The target is a DUF1874 domain-containing protein from Thermoproteaceae.

Target sequence: MTTYLSTAFSLQMLPEEDGEVTIKVRRVTAEEARELLSRGFVSVVGHELTAAIASSILGMNVAVNRAAIKLGRGDVLVVFQLLYGRLNQTRELTKQEVDEIINKGLYAFFMVTIKS

Starting minibinder: QTEEEIIEKEGENFSDFLRAFIAYGMEKGMPLSEILERVKDRVLKQEKYFPDKKVAKDLKNLLDHVDIKGMSDDQALFLLNMILGNIEYPYLQ

Predicted complex (target, then binder):
């Protein structure tokens, strides 16, 4: 059993099998996400700024790791979604923008597991 | 620059645009189900942003089988995240 933290869910993370794969998805609070990650996790967050924001919200160290994963049965994926966009963005977010994201809760966490 | 590198860069720009569109819609009080409908329409018309045809086909098949209008906010938000993930993963997340 491995717990992962990512910024996205992709169908490519699902096992390659014939037949159906069923997942369970539940939105969770930052506190619940922290509890899920507390016993150790593998980060698959690919951007330094996103990892820094996740670290601040979770109060945990979130490493940058550009990796592809396959979820197994018994694994837990925590997905951290930013709800803040940057059209034509070639710059890092300012401190003010990061503070806005955190203070206004412009993010979501989901728990994803493979049920069958 | 290879064609793959160009497609990845265009995918990154498109995902940033989608994130901004989603955030703006939410700020203006647009229902998440409506945001999802608009994002779905844009994404499926722009199949070139997907890593391969199987991913695009699987996502289209899934989205064609959900009742977006009856969807809860959490369900719509997760599907928005999934659409972004199928554009961004593994290279852009």
């Amino acid at each position: 059993m491995t717990t992962y933290l990512s910024t996205a869910f992709s169908l490519q993370m699902l096992p390659e099998e014939d037949g159906e794969v069923t997942i369970k998805v539940r939105r969770v609070t930052a506190e619940e996400a922290r509890e899920l990650l507390s016993r150790g996790f593998v980060s698959v967050v690919g951007h330094e700024l996103t990892a820094a924001i996740a670290s601040s919200i979770l109060g945990m160290n979130v490493a940058v790791n550009r990796a592809a994963i396959k979820l197994g049965r018994g694994d837990v994926l925590v997905v951290f979604q930013l709800l803040y966009g940057r059209l034509n963005q070639t710059r890092e977010l300012t401190k003010q923008e990061v503070d806005e994201i955190i203070n206004k809760g412009l993010y979501a966490f989901f728990m994803v597991t493979i049920k069958s | 620059q290879t064609e793959e590198e160009i497609i990845e860069k265009e995918g990154e720009n498109f995902s940033d645009f989608l994130r901004a569109f989603i955030a703006y819609g939410m700020e203006k009080g647009m229902p998440l189900s409506e945001i999802l409908e608009r994002v779905k329409d844009r994404v499926l018309k722009q199949e070139k942003y997907f890593p391969d045809k199987k991913v695009a086909k699987d996502l289209k098949n899934l989205l064609d089988h959900v009742d977006i209008k009856g969807m809860s906010d959490d369900q719509a938000l997760f599907l928005l995240n999934m659409i972004l993930g199928n554009i961004e993963y593994p290279y852009l997340q």

All structures and outcomes here are computed, so each effect is a prediction rather than an assay result.

The first step makes Phe78Tyr + Leu92Arg in the binder. Phe78, in helix 4, packs against target Phe9, Val25, Phe110 and Val112, while the backbone of loop residue Leu92 hydrogen-bonds to target His47. When binding is modelled, the variant binds about as strongly as the starting design, which remains the current lead. Tyr78 keeps its hydrophobic partners except Val112, and Arg92 keeps the backbone bond. An aromatic ring and a bond that needs no particular side chain probably explain the tolerance.

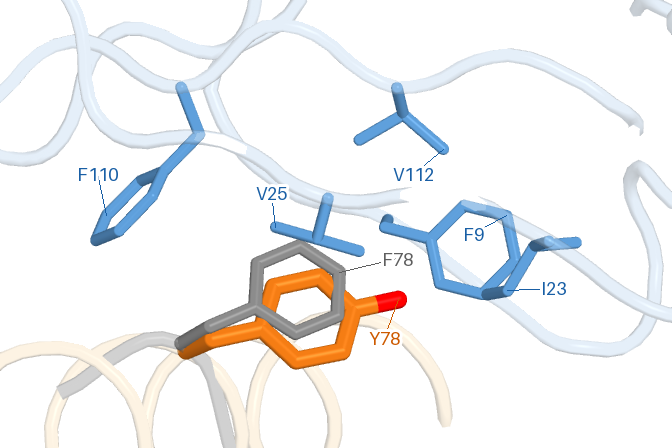
Phe78Tyr beside target Phe9, Val25, Phe110 and Val112, with the old side chain gray, the new one orange and target residues blue. Here and below, any dashes link polar atoms that lie close in one sampled model; a bond that most other predictions lack is treated as absent in the text.

Asn86Trp replaces a helix 4 residue that hydrogen-bonds to target Ser10 and the backbone of Leu11. Introduced into the binder, it compromises predicted affinity and is dropped. Trp86 only grazes target Phe9 and Ser10, suggesting that the rigid indole is too bulky to settle here.

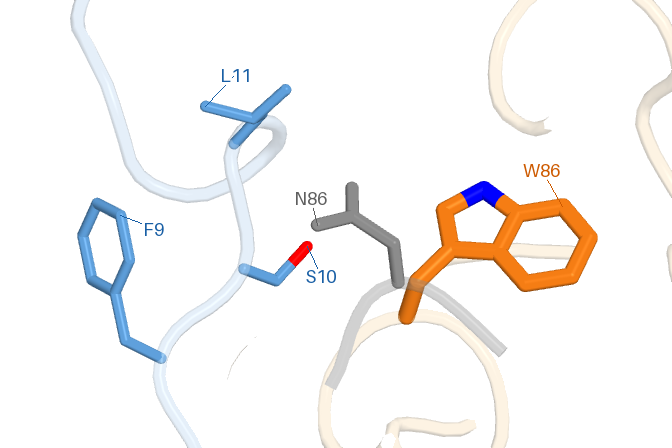
Asn86Trp with target Phe9, Ser10 and Leu11.

Leu59Val + Pro90Ile alters a helix 3 residue that brushes target Leu11 and a loop residue resting on target Ala68. Once both mutations are made, the modelled interaction is essentially preserved, and the current lead stands. Val59 remains marginal, and Ile90 trades Ala68 for a faint contact with target Arg66. Both positions appear peripheral.

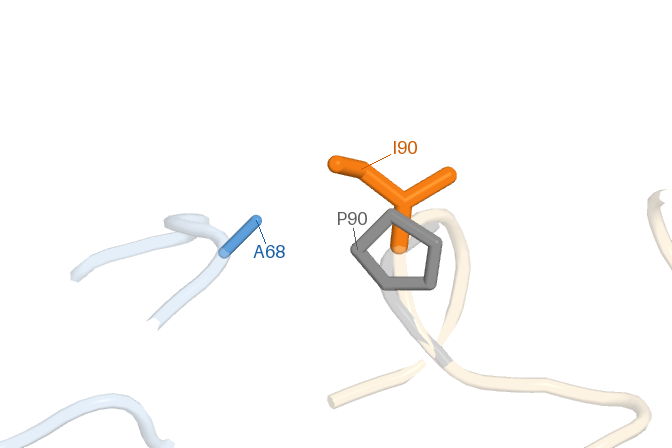
Pro90Ile with target Ala68.

Asn81Gln lengthens a helix 4 side chain that hydrogen-bonds to the target backbone at Thr7 and Phe9 and packs against target Gln81. The variant is predicted to bind less strongly than the current lead and is set aside. The packing survives, but the hydrogen bonds do not. The extra methylene probably misplaces the amide without adding useful contact.

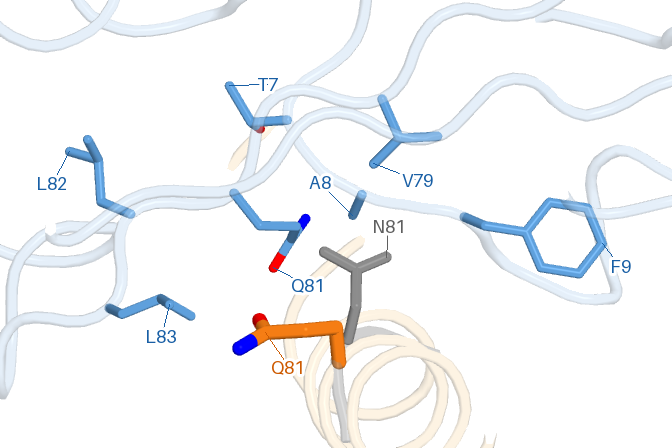
Asn81Gln with target Thr7, Phe9 and Gln81.

Ala20Asp puts a charge on helix 1, where alanine lies against target Leu87. It improves predicted affinity, and the variant becomes the current lead. The pose shifts, and Asp20 forms a salt bridge with target Arg86. Binder Arg19 also engages Arg86, while binder Ile22 now meets target Leu87. The gain likely reflects both charge pairing and the reseating of helix 1.

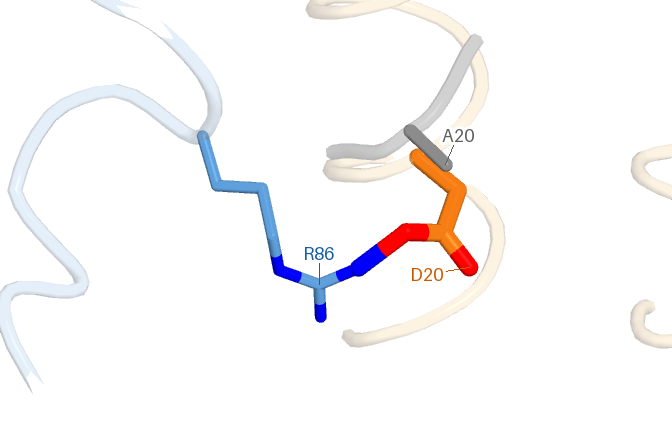
Ala20Asp with target Arg86, the old binder overlaid on the new pose.

Met82Lys changes a helix 4 residue packed against target Phe9. Once it is made, the predicted interaction is severely undermined, and the mutation is discarded. No reliable pose emerges, so the new contacts are unknown. Burying a charge against an aromatic, hydrophobic surface is a plausible cause.

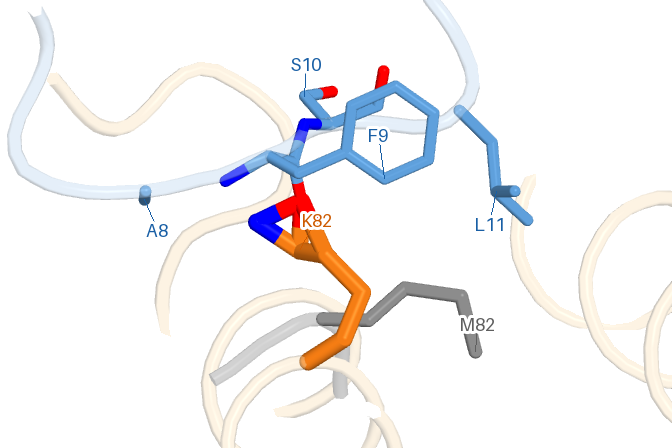
Met82Lys with target Ala8, Phe9, Ser10 and Leu11.

The next step is Leu77Gln + Asn86Trp, both in helix 4. Leu77 contacts target Gln81, Leu83 and Phe110, and Asn86 bonds to target Ser10 and Leu11. The variant is predicted to bind far less strongly than the current lead and is not kept. The model cannot place it with confidence. Tryptophan was already unfavorable alone, and glutamine may add a polar group to a hydrophobic patch, but their shares cannot be separated.

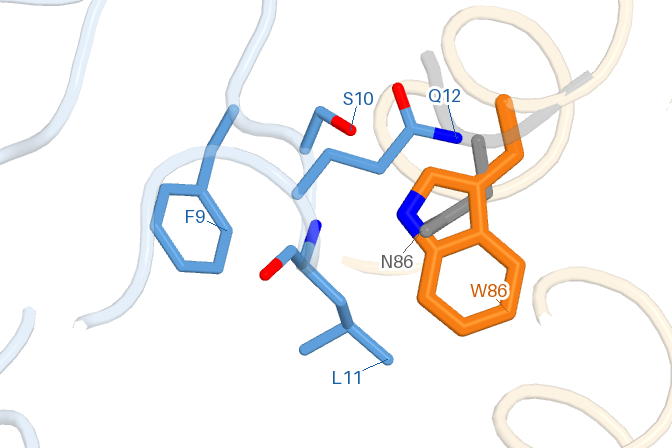
Asn86Trp with target Phe9, Ser10, Leu11 and Gln12.

Arg19Gln removes a helix 1 charge from a residue that contacts target Arg86 and Gln89 and hydrogen-bonds to the Arg86 backbone. Computed affinity is roughly conserved, so the current lead keeps Arg19. Gln19 still touches Arg86 and bonds instead to the backbone of target Asn88. One backbone partner seems able to replace another along this target loop.

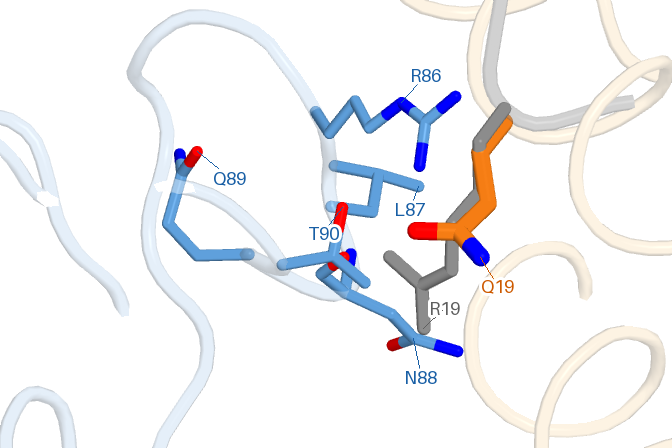
Arg19Gln with target Arg86, Asn88 and Gln89.

Asp20Ala + Gly85Val changes the binder's salt-bridge partner for target Arg86 and a helix 4 glycine that lightly touches target Ala8, Phe9 and Ser10. With both in place, the modelled interaction is greatly weakened, and neither is retained. Ala20 scarcely reaches Arg86, binder Asp16 also loses its salt bridge to that residue, and Val85 presses on Ala8. Reversing the earlier gain probably contributes, and crowding by valine may add to it.

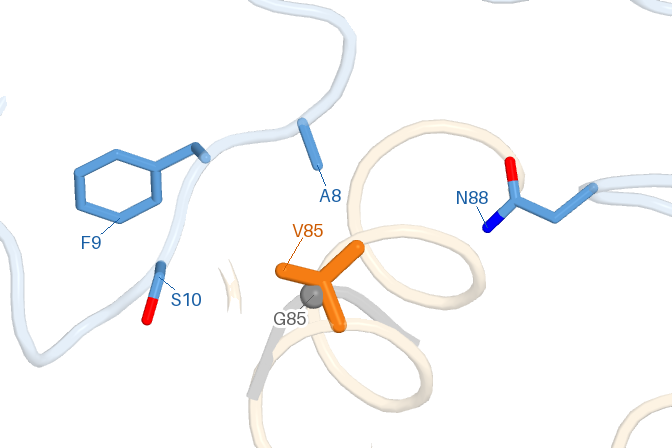
Gly85Val with target Ala8, Phe9, Ser10 and Asn88.

Tyr89Ser shortens a residue in the binder's C-terminal loop that packs against target Ser10, Gln12, Met13 and Ala68 and hydrogen-bonds to the backbone of target Ile69. In the prediction, the variant binds less strongly than the current lead, which is kept. Ser89 makes no persistent target contact. It has a hydroxyl but apparently lacks the reach to use it.

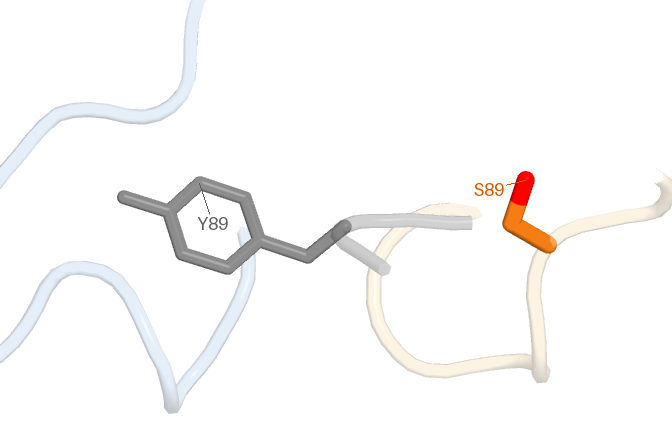
Tyr89Ser with the old binder overlaid on the new pose and no target residue near enough to draw.

Phe78Met puts a flexible chain in place of the ring that meets target Phe9, Val25, Phe110 and Val112. Predicted affinity is badly compromised, and Phe78 stays. Met78 loses Val112, and several helix 1 contacts disappear. Tyrosine also lost Val112 without an evident penalty, so the likelier cause is the absence of a flat aromatic ring beside the target's phenylalanines.

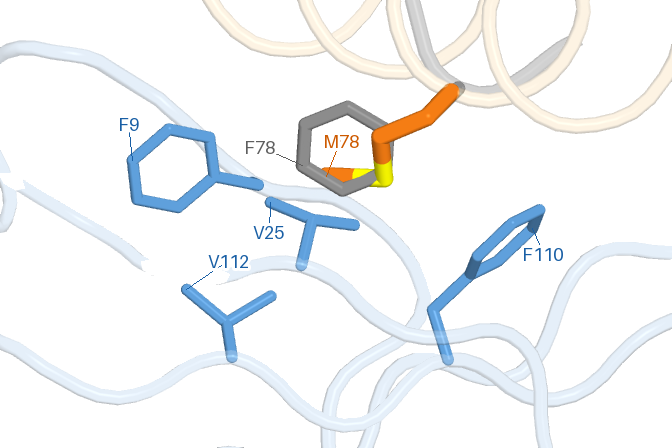
Phe78Met with target Phe9, Val25, Phe110 and Val112.

Tyr89Phe removes only the hydroxyl from the loop residue that bonds to target Ile69 and packs near Gln12 and Met13. Once it is made, the predicted interaction is undermined, and the mutation is rejected. Phe89 merely skims target Ser10 and Arg66. Taken with the serine result, this suggests that the ring and hydroxyl work together, with the hydrogen bond holding the ring in place.

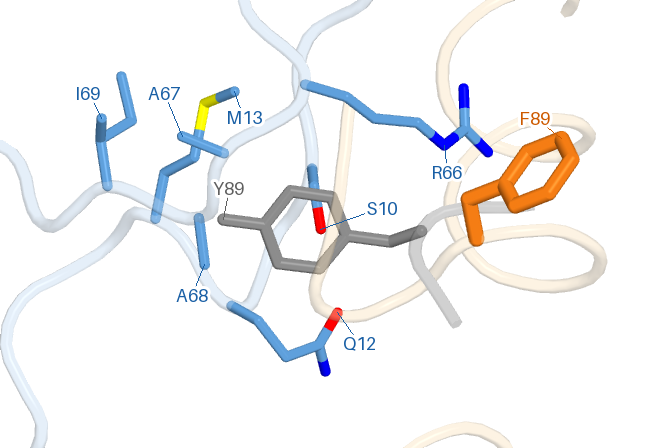
Tyr89Phe with target Ser10, Gln12, Met13, Arg66, Ala68 and Ile69.

Gly85Thr adds a branched side chain where helix 4 passes target Ala8, Phe9 and Ser10. Modelled binding is weaker than that of the current lead, so glycine stays. Thr85 packs against Ala8 and the binder's tail gains contacts, but binder Arg19, Ala23 and Met26 each lose an interaction. As with valine, added bulk may disturb the seating of the binder.

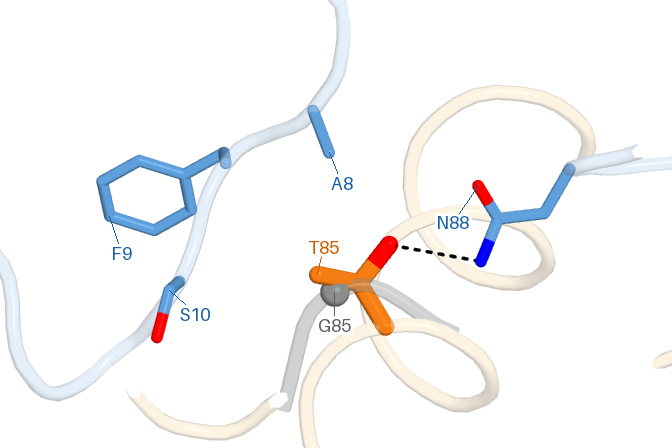
Gly85Thr with target Ala8, Phe9, Ser10 and Asn88.

Ala23Ile + Phe78Leu enlarges a helix 1 residue lying against target Gly85 and Arg86 and replaces the ring beside target Phe9 and Phe110. Together they sharply reduce predicted affinity and are not carried forward. The resulting pose is too uncertain to interpret. Losing the ring fits the methionine result, although crowding by Ile23 could also be responsible.

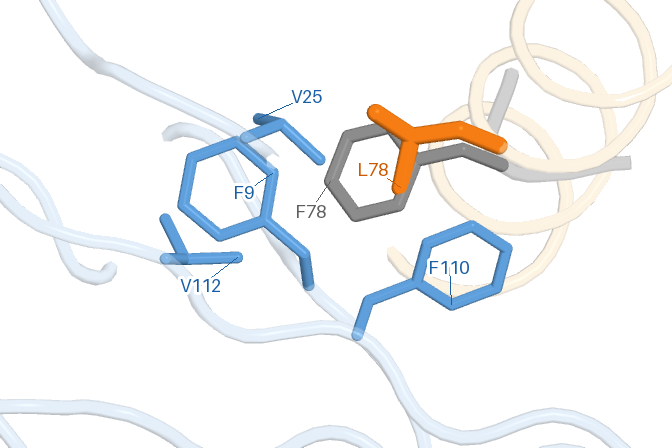
Phe78Leu with target Phe9, Val25, Phe110 and Val112.

Asn81Phe replaces the amide that hydrogen-bonds to target Thr7, Phe9 and Gln81. After this mutation, the computed interaction is about as strong as before, and the current lead is unchanged. Phe81 gives up those bonds but packs against target Gln81, Leu83 and Leu87. This hydrophobic contact, which glutamine did not supply, plausibly offsets the loss.

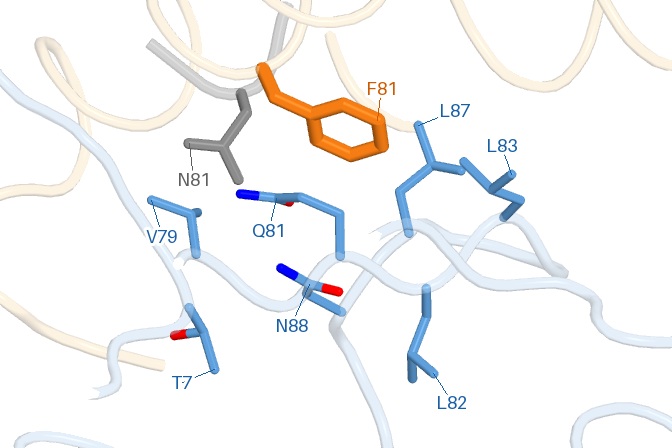
Asn81Phe with target Thr7, Gln81, Leu83 and Leu87.

Met26Ile + Asn86Met changes a helix 1 residue touching target Leu83 and Leu87 and the helix 4 residue bonded to target Ser10 and Leu11. The variant is predicted to bind more strongly than the current lead and replaces it. Ile26 keeps Leu83, while Met86 packs against Ser10 and Leu11 without hydrogen bonds. Binder Ala23 gains contact with target Tyr84, while Asp16 and Arg19 release target Arg86. Flexible methionine may fit where tryptophan could not, but neither mutation is tested alone.

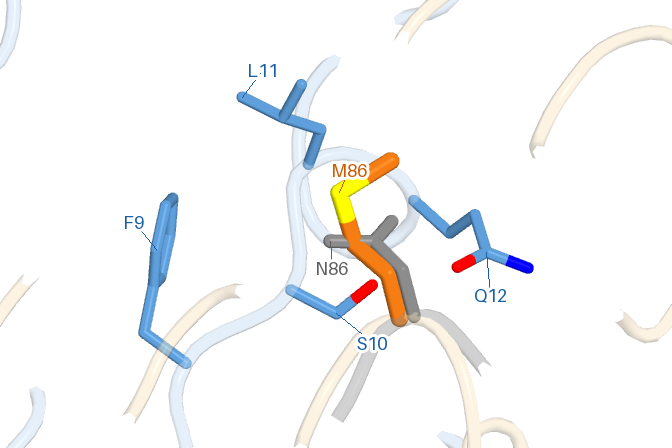
Asn86Met with target Phe9, Ser10, Leu11 and Gln12.

The best design overall carries Ala20Asp + Met26Ile + Asn86Met. Its modelled interface is confident, and it is predicted to bind far more strongly than the starting design.

Final sequence: QTEEEIIEKEGENFSDFLRDFIAYGIEKGMPLSEILERVKDRVLKQEKYFPDKKVAKDLKNLLDHVDIKGMSDDQALFLLNMILGMIEYPYLQ

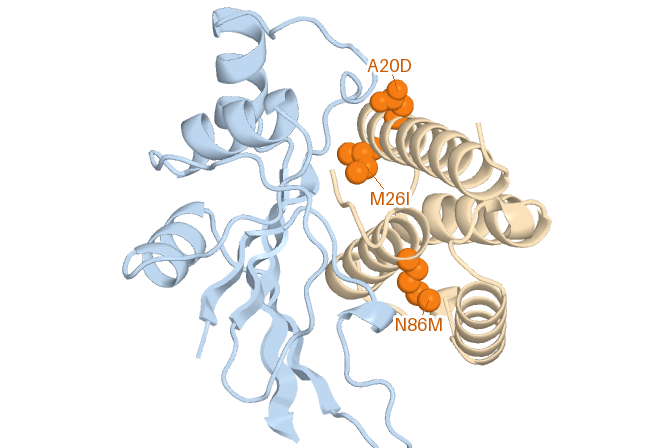
The final complex, with the target pale blue, the binder pale orange and the mutated side chains as orange spheres.

The predictions favor a hydrophobic face on binder helix 4, with an aromatic ring at position 78 against target Phe9, Val25, Phe110 and Val112, flanked by nonpolar Leu77 and Met82. Position 81 suits either asparagine, which bonds to the target backbone, or phenylalanine, which packs instead. Glycine is preferred at 85, and tyrosine at 89 supplies both a ring and a bond to target Ile69.

On helix 1, they favor aspartate at 20, although in the final model it rests on target Gly85 and its earlier salt bridge to Arg86 is no longer seen. Ile26 and Met86 are favored as a pair, while binder positions 19, 59, 90 and 92 appear tolerant of the changes tried. The predictions argue against nonaromatic residues at 78, lysine at 82, glutamine at 81, branched side chains at 85, tryptophan at 86, and removing either the ring or the hydroxyl at 89.